# Mutational analysis of a minibinder against a Lactobacillus helix-turn-helix protein

The target is a helix-turn-helix type 11 domain-containing protein from Lactobacillus: MESVQTELNLFGLVFPDKETKLTELEKKVFNLIPVGKENAVTSSYIATTLKISKRLVTEQIRRLRLKSRDIGSTTSEGYYRFKNPQEYAEYRSKAEKEQSRRNEVIKAMRLTPMAKKLTAEMNQTAKQKTRKKE

The starting design is a 91-residue minibinder: SEVERLRADLADVRAIKAEIQAAKDAGDKDAMARAFEKFQAFMKAWDARGPPDPDFFEFDLPGEEGELISMILSTMTEITLLIFEFEEAHQ

The predicted pose of the binder on its target:
């Protein structure tokens, strides 16, 4: 009887080759993204070249990033592939800073007058329930 | 309303997908060309209404708006892949 290849997993793990496989559209988008930040191309260039929507291009780039492809972006909406680990680190640092700034705003909003009013209303409701003991 | 517009967009793009699929199944180049023209018009109108966030974070709108946008983008992806398959088969 022929054995199933999945039964021979290294360290008991299944390698997820299917999750890294690119669709034909993902391949075409990825192949148009040049190596090196200095060579970045816009989503408009990719969209015009492939004759598809710009919004569809950005969706494919999102999918490519979720499949661990080396794609960064500039503030001018240019896309590039990381030519070395330094370009990746620069992009990651920028992305982490942007996320941190957004998190700071959300944290501060917990202290708005309406957020405080909501907390006070919830505390009064909880107190009324605990006082309703004989 | 925006939700009503998105529902109409989803219905439109699904109808275009059905035309593309039927043209592909029939091997009908003229039907494919007509359906592709409809898809091009849809993409142009879709882009004109506003850009998605092009960067690392795709904004995920809560509720029905976000779900509709996700379904529309997935349908457009499927249409594009069907067209590629048709072109490869008829080179």
């Amino acid at each position: 009887m022929e054995s199933v290849q999945t039964e021979l997993n290294l360290f008991g793990l299944v390698f997820p080759d299917k999750e890294t496989k690119l669709t034909e559209l993902e391949k075409k988008v990825f192949n148009l993204i040049p190596v090196g930040k200095e060579n970045a191309v816009t989503s408009s260039y990719i969209a015009t070249t492939l004759k598809i929507s710009k919004r569809l291009v950005t969706e494919q780039i999102r999918r490519l990033r979720l499949k661990s492809r080396d794609i960064g972006s500039t503030t001018s909406e240019g896309y590039y592939r990381f030519k070395n680990p330094q370009e990746y680190a620069e992009y990651r640092s920028k992305a982490e800073k942007e996320q941190s700034r957004r998190n700071e705003v959300i944290k501060a909003m917990r202290l708005t007058p309406m957020a405080k009013k909501l907390t006070a209303e919830m505390n009064q409701t909880a107190k009324q329930k605990t006082r309703k003991k004989e | 309303s925006e939700v009503e517009r998105l529902r109409a967009d989803l219905a439109d793009v699904r109808a275009i997908k059905a035309e593309i699929q039927a043209a592909k199944d029939a091997g009908d180049k003229d039907a494919m060309a007509r359906a592709f023209e409809k898809f091009q018009a849809f993409m142009k109108a879709w882009d004109a209404r506003g850009p998605p966030d092009p960067d690392f974070f795709e904004f995920d709108l809560p509720g029905e708006e976000g779900e509709l946008i996700s379904m529309i983008l997935s349908t457009m992806t499927e249409i594009t892949l069907l067209i590629f398959e048709f072109e490869e088969a008829h080179q």

The site is largely helical and rich in basic residues, including target Lys54, Arg55, Arg62, Arg63 and Arg65, while target Leu25, Ile52 and Leu56 provide nonpolar surface. The binder meets it with helix 2, helix 3 and the loop between them. All structures and outcomes described here are computed, and none has experimental support.

## D47Q/P52D

The first mutant pairs D47Q in helix 2 with P52D in the loop. Binder Asp47 rests against target Ser53 and Lys54, hydrogen bonding to Ser53 and to the backbone of Lys54 and Arg55; binder Pro52 has no consistent partner. With the starting design as the baseline, the pair lowers predicted affinity.

The mutant cannot be placed reliably on the target. Glutamine may be too long to preserve the aspartate's hydrogen bonds, but removing the proline could also loosen the loop.

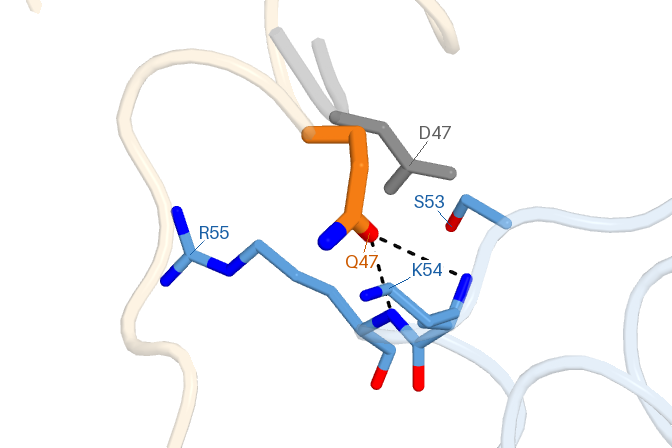
D47Q is shown with the old side chain in gray, the new one in orange, and target Ser53, Lys54 and Arg55 in blue. These views use one predicted model apiece and draw its polar contacts as dashes; the description keeps to bonds found in a majority of the models.

## I69W

Binder Ile69, in helix 3, only grazes target Arg55. If the binder takes on I69W, its engagement with the target is predicted to be preserved. The indole does lie against that arginine, but the added contact brings no evident benefit, and isoleucine is retained.

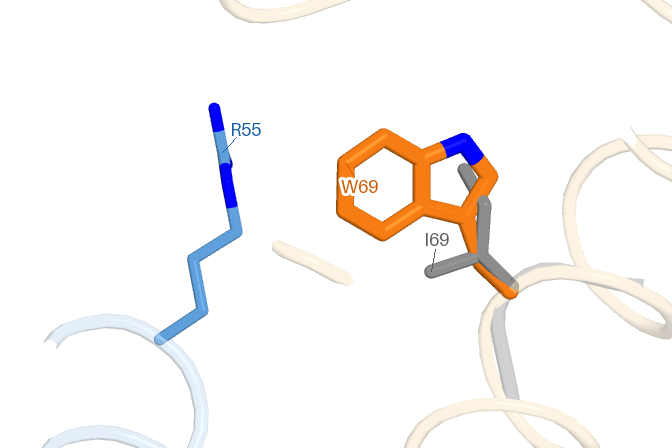
I69W is shown beside target Arg55.

## D55L/F84T

This mutant combines D55L in the loop with F84T in helix 3. Binder Asp55 forms a salt bridge with target Arg65 and hydrogen bonds with Ser73 and Tyr91, although it lies near the target's like-charged Glu98. Binder Phe84 covers target Glu24, Leu25 and Lys28. Modelled binding comes out weaker than for the starting design.

No dependable binding geometry emerges. The loss of either a charge pair or an aromatic surface could be responsible.

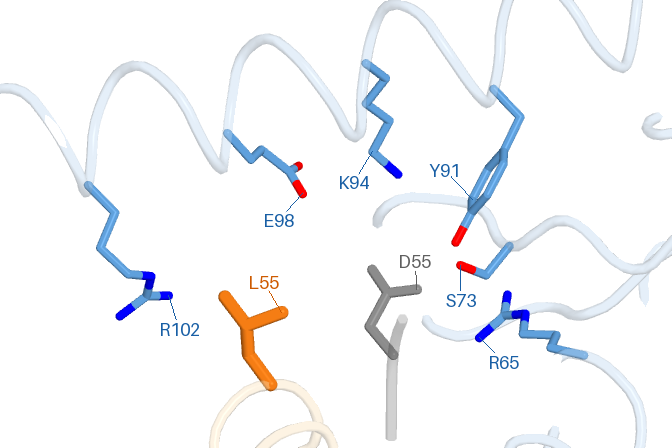
D55L, superposed on the earlier design's pose, is shown with target Arg65, Ser73, Tyr91, Lys94, Glu98 and Arg102.

## F84W

F84W enlarges the binder ring that lies over target Glu24, Leu25 and Lys28. The prediction is that it reduces binding. The mutant's placement is uncertain, so its contacts cannot be assessed. Because tryptophan is also aromatic, the result suggests that size or shape matters here.

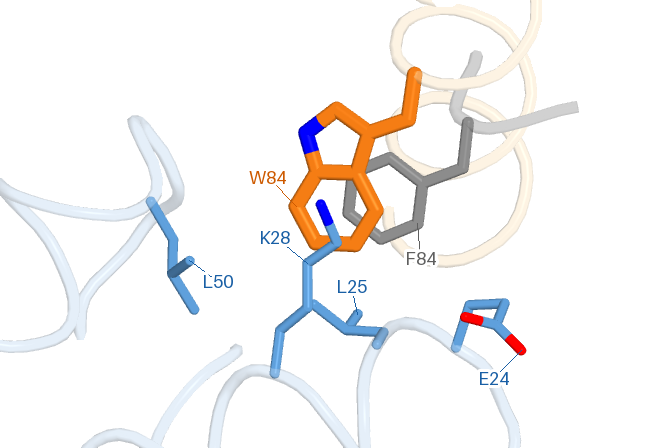
F84W is shown among target Glu24, Leu25, Lys28 and Leu50.

## F56L

F56L replaces a binder loop residue in marginal contact with target Tyr91. Computationally, the mutant binds comparably to the starting design, which remains the best so far. Leu56 finds no stable partner, and binder Asp55 loses its hydrogen bond to target Ser73, apparently at little cost.

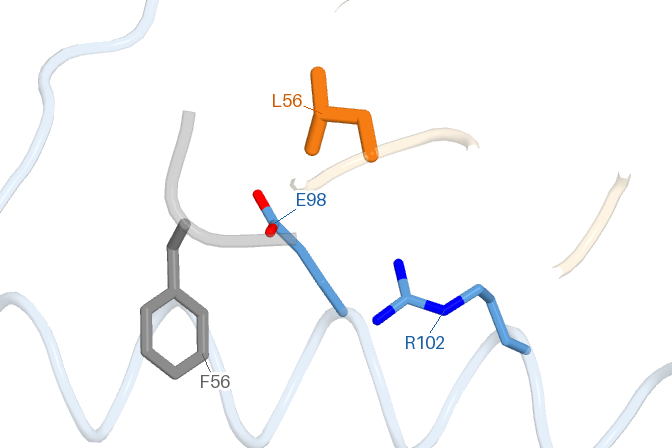
F56L is shown with target Glu98 and Arg102, with the old binder superposed on the new pose.

## F59V

Binder Phe59 sits in the loop without any persistent target contact. Following F59V, the target is expected to be bound far better than by the starting design, and the mutation is carried forward.

Binder Val59 and Phe57 now both press against target Arg62, while binder Leu73 reaches target Leu56. The smaller side chain plausibly lets the loop settle more closely, outweighing a new approach of binder Arg49 to the like-charged target Arg55.

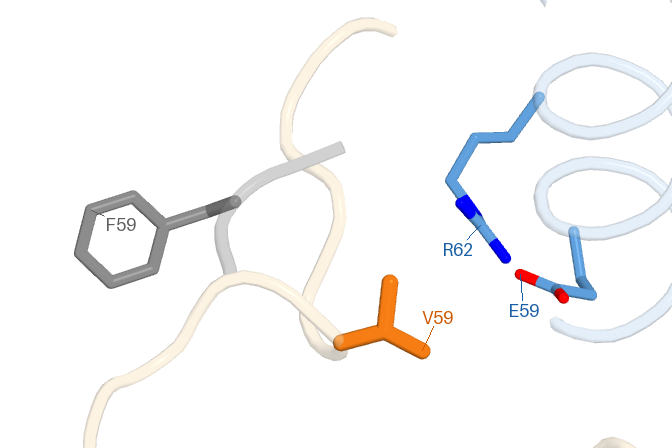
F59V is shown with target Glu59 and Arg62, with the old binder superposed on the new pose.

## P54L

In the binder loop, Pro54 leans on target Glu77 and makes a backbone hydrogen bond to target Tyr79. Relative to the best design so far, P54L lowers predicted affinity. Leucine keeps neither interaction and merely brushes target Thr58. Proline's restricted backbone probably holds the loop in a shape that fits the target's strands.

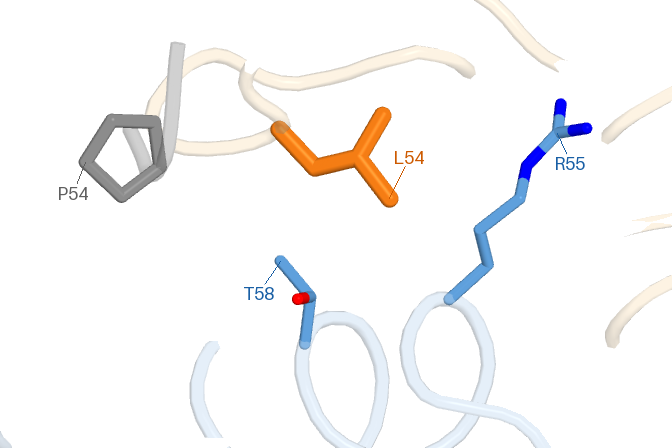
P54L is shown with target Arg55 and Thr58, with the old binder overlaid on the new pose.

## D47L

D47L puts a nonpolar side chain where binder helix 2 hydrogen bonds to target Ser53 and the backbone of Lys54 and Arg55. With this mutation, engagement is predicted to be severely impaired.

No reliable complex is obtained. Aspartate appears to cap the start of a target helix, where exposed backbone amides favor a negatively charged acceptor, a role leucine cannot fill. This reading also fits the earlier mutant containing D47Q.

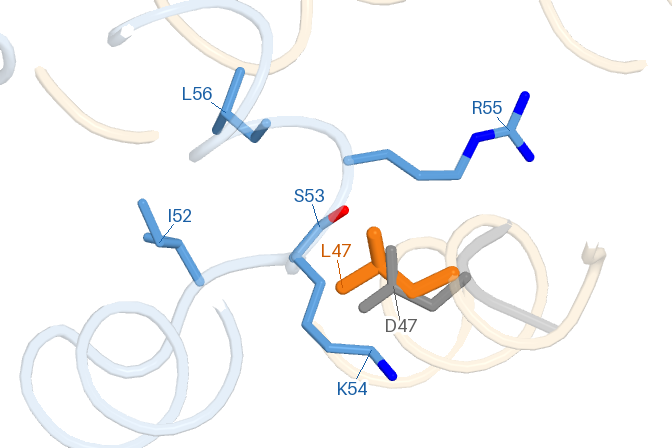
D47L, overlaid on the earlier design's pose, is shown with target Ile52, Ser53, Lys54, Arg55 and Leu56.

## F56L on the F59V background

F56L recurs in a loop that now contains Val59, where binder Phe56 lightly touches target Thr58. Computed binding comes out weaker than for the best design so far.

Leu56 again lacks a stable partner. Binder Pro54 loses its backbone hydrogen bond to target Tyr79, although binder Arg49 is no longer close to target Arg55. The phenyl ring may support the loop arrangement adopted with Val59, which would explain why the same mutation was previously neutral.

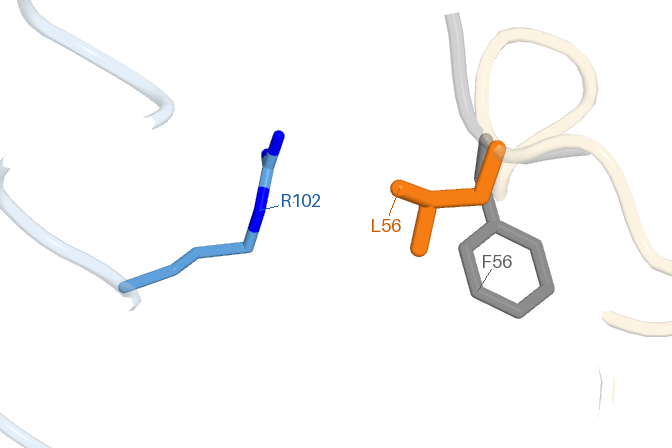
F56L is shown with target Arg102.

## S74R

Binder Ser74, in helix 3, hydrogen bonds to target Arg63. Computationally, the binder carrying S74R binds less favorably than the best design so far. Arg74 makes no lasting target contact, probably because a long, positive side chain is a poor partner for another arginine.

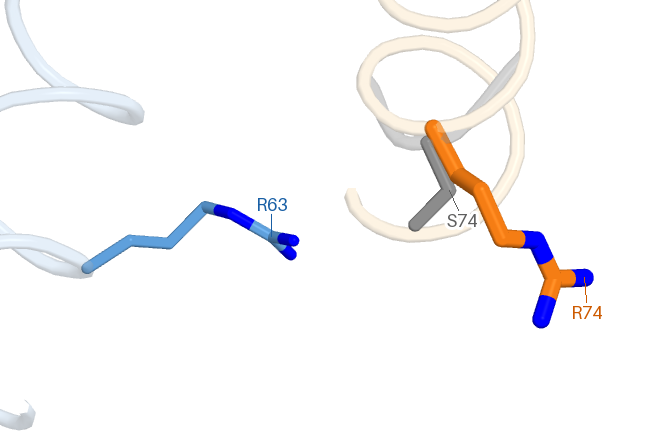
S74R is shown beside target Arg63.

## W46Q

Binder Trp46, in helix 2, lies against target Arg55 and makes a backbone hydrogen bond to it. Following W46Q, the target is expected to be bound about as well as by the best design so far, so tryptophan stays.

The ring contact disappears, but the backbone bond survives, and binder Gly50 adds another to the same arginine. Binder Leu73 shifts from target Leu56 to Arg55, binder Arg49 no longer crowds that charge, and binder Asp47 loses its hydrogen bond to target Ser53. These changes may roughly cancel.

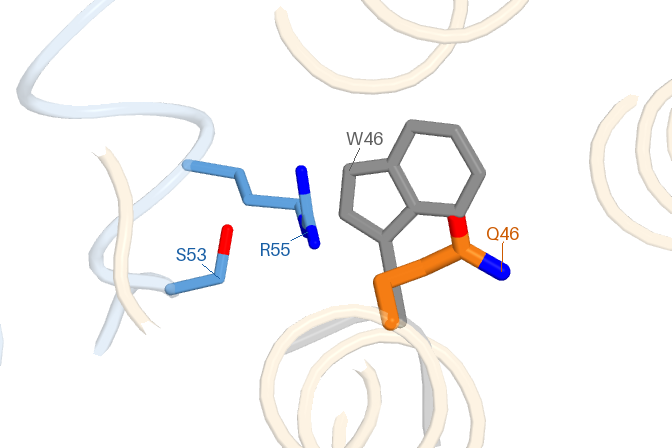
W46Q is shown with target Ser53 and Arg55.

## M43N

Binder Met43, also in helix 2, rests on target Ile52 and Ser53. Against the best design so far, M43N raises predicted affinity, and it is kept alongside F59V.

Asn43 retains only the Ser53 contact, but binder Phe36 now meets target Lys51, and binder Gln40 hydrogen bonds to that lysine's backbone. The shorter side chain may allow neighboring turns of the helix to approach the target.

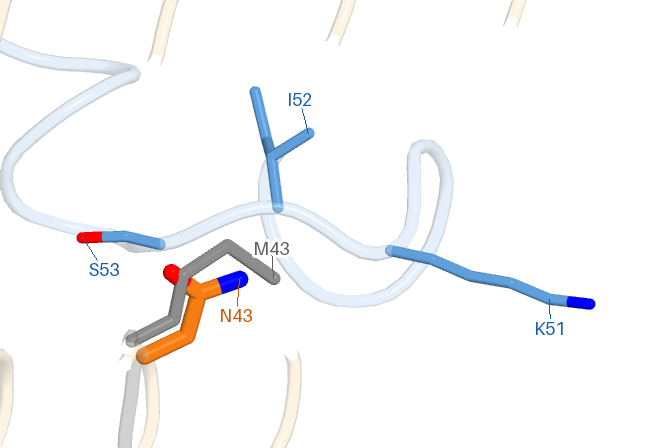
M43N is shown with target Lys51, Ile52 and Ser53.

## M76N

M76N makes the same exchange in helix 3, where binder Met76 sits against target Leu56. Engagement is predicted to be greatly impaired relative to the best design so far.

Asn76 only skims target Ser53 and Leu56. Hydrogen bonds also vanish from binder Gln40, Ser74 and Thr77 to the target's Lys51 backbone, Arg63 and Gln60, respectively. The methionine thus seems to be a hydrophobic anchor that helps seat both helices.

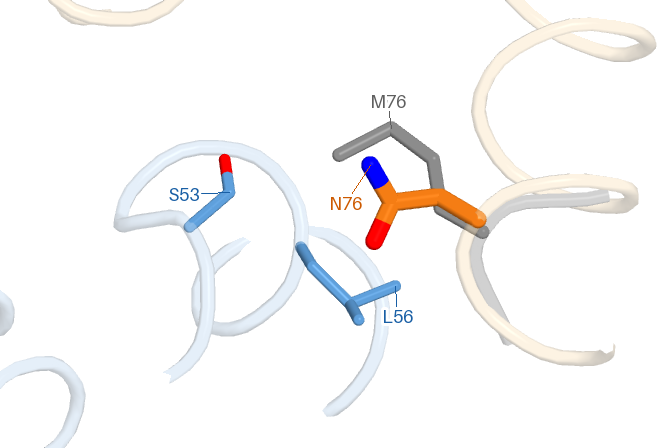
M76N is shown with target Ser53 and Leu56.

## T80Y

One turn further along helix 3, binder Thr80 contacts target Leu25 and Ile52. With T80Y, modelled binding comes out weaker than for the best design so far.

Tyrosine keeps both partners, and binder Gln40 gains packing against target Lys51, but binder Phe84 parts from target Leu25. The larger ring may displace a useful neighbor.

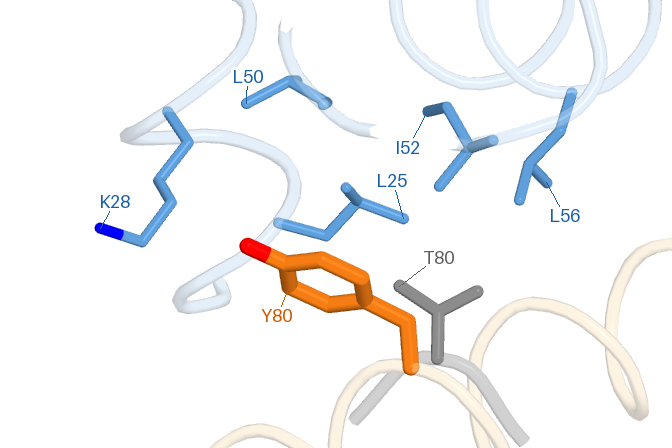
T80Y is shown among target Leu25, Lys28, Leu50, Ile52 and Leu56.

## L81D

L81D introduces a charge where binder Leu81, in helix 3, meets target Leu25. The prediction is a large reduction in binding.

Asp81 holds no consistent contact, and binder Asp55 and Ser74 lose their hydrogen bonds to target Tyr91 and Arg63, respectively. A carboxylate is costly to bury against leucine and may be repelled by target Glu24, unsettling the wider interface.

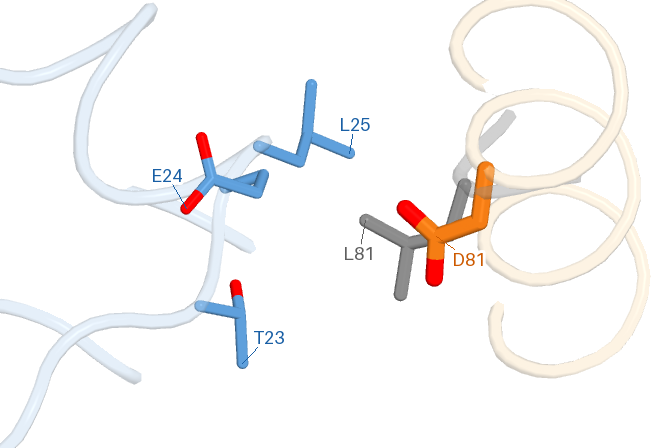
L81D is shown with target Thr23, Glu24 and Leu25.

## P52Y/F57Y

P52Y/F57Y places two tyrosines in the binder loop, where Pro52 has glancing contact with target Glu77 and Phe57 lies against target Thr58 and Arg62. Computationally, this mutant binds more favorably than the best design so far, and both mutations are kept.

Tyr52 still only grazes target Glu77. Tyr57 gives up target Thr58, stays against Arg62 and adds a hydrogen bond to Arg65. That bond is a plausible contributor, but neither mutation is examined alone, so the gain belongs to the pair.

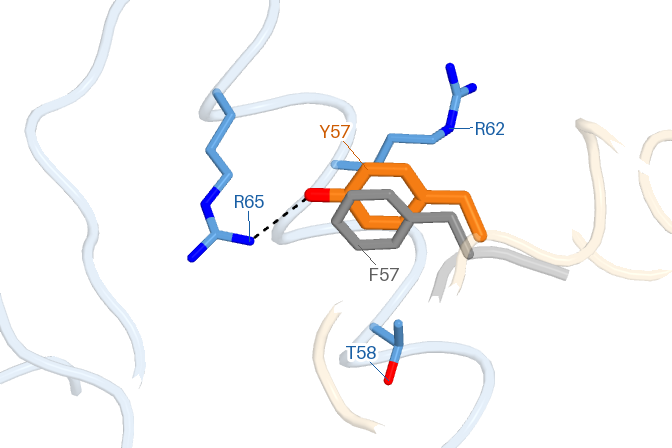
F57Y is shown with target Thr58, Arg62 and Arg65.

## M43N/P52Y/F57Y/F59V

The best design overall has a confidently modelled interface and is predicted to bind far better than the start. Its sequence is: SEVERLRADLADVRAIKAEIQAAKDAGDKDAMARAFEKFQAFNKAWDARGPYDPDFYEVDLPGEEGELISMILSTMTEITLLIFEFEEAHQ

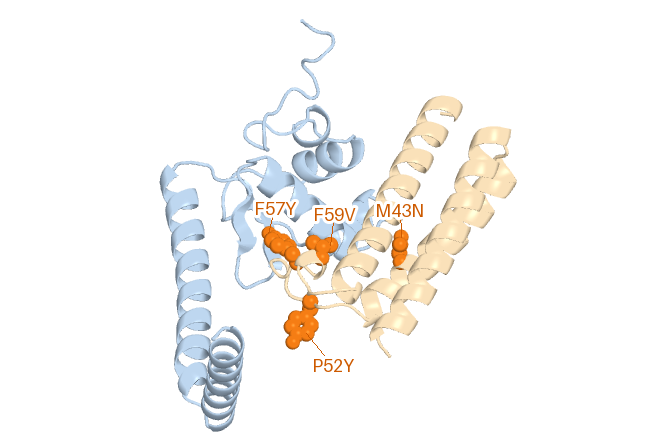
The final complex is shown with the target in pale blue, the binder in pale orange, and side chains differing from the start as orange spheres.

On binder helix 3, the predictions favor nonpolar side chains facing target Leu25 and Leu56, supplied by Met76, Leu81 and Phe84, with a compact residue at position 80. Small polar residues flank this patch, with binder Ser74 and Thr77 bonding to target Arg63 and Gln60. On helix 2, they favor aspartate at position 47 against the backbone of target Lys54 and Arg55, and asparagine over methionine at position 43. Positions 46 and 69 tolerate the alternatives examined.

In the binder loop, the preferred arrangement has a small hydrophobic residue, Val59, against target Arg62, with Pro54 and Phe56 retained and Asp55 paired with target Arg65. Tyrosines at positions 52 and 57 are favored together.

The predictions argue most strongly against polar replacements for binder Met76 or Leu81 and a nonpolar replacement for Asp47. They also disfavor added bulk at positions 80 and 84, and a positive charge facing target Arg63.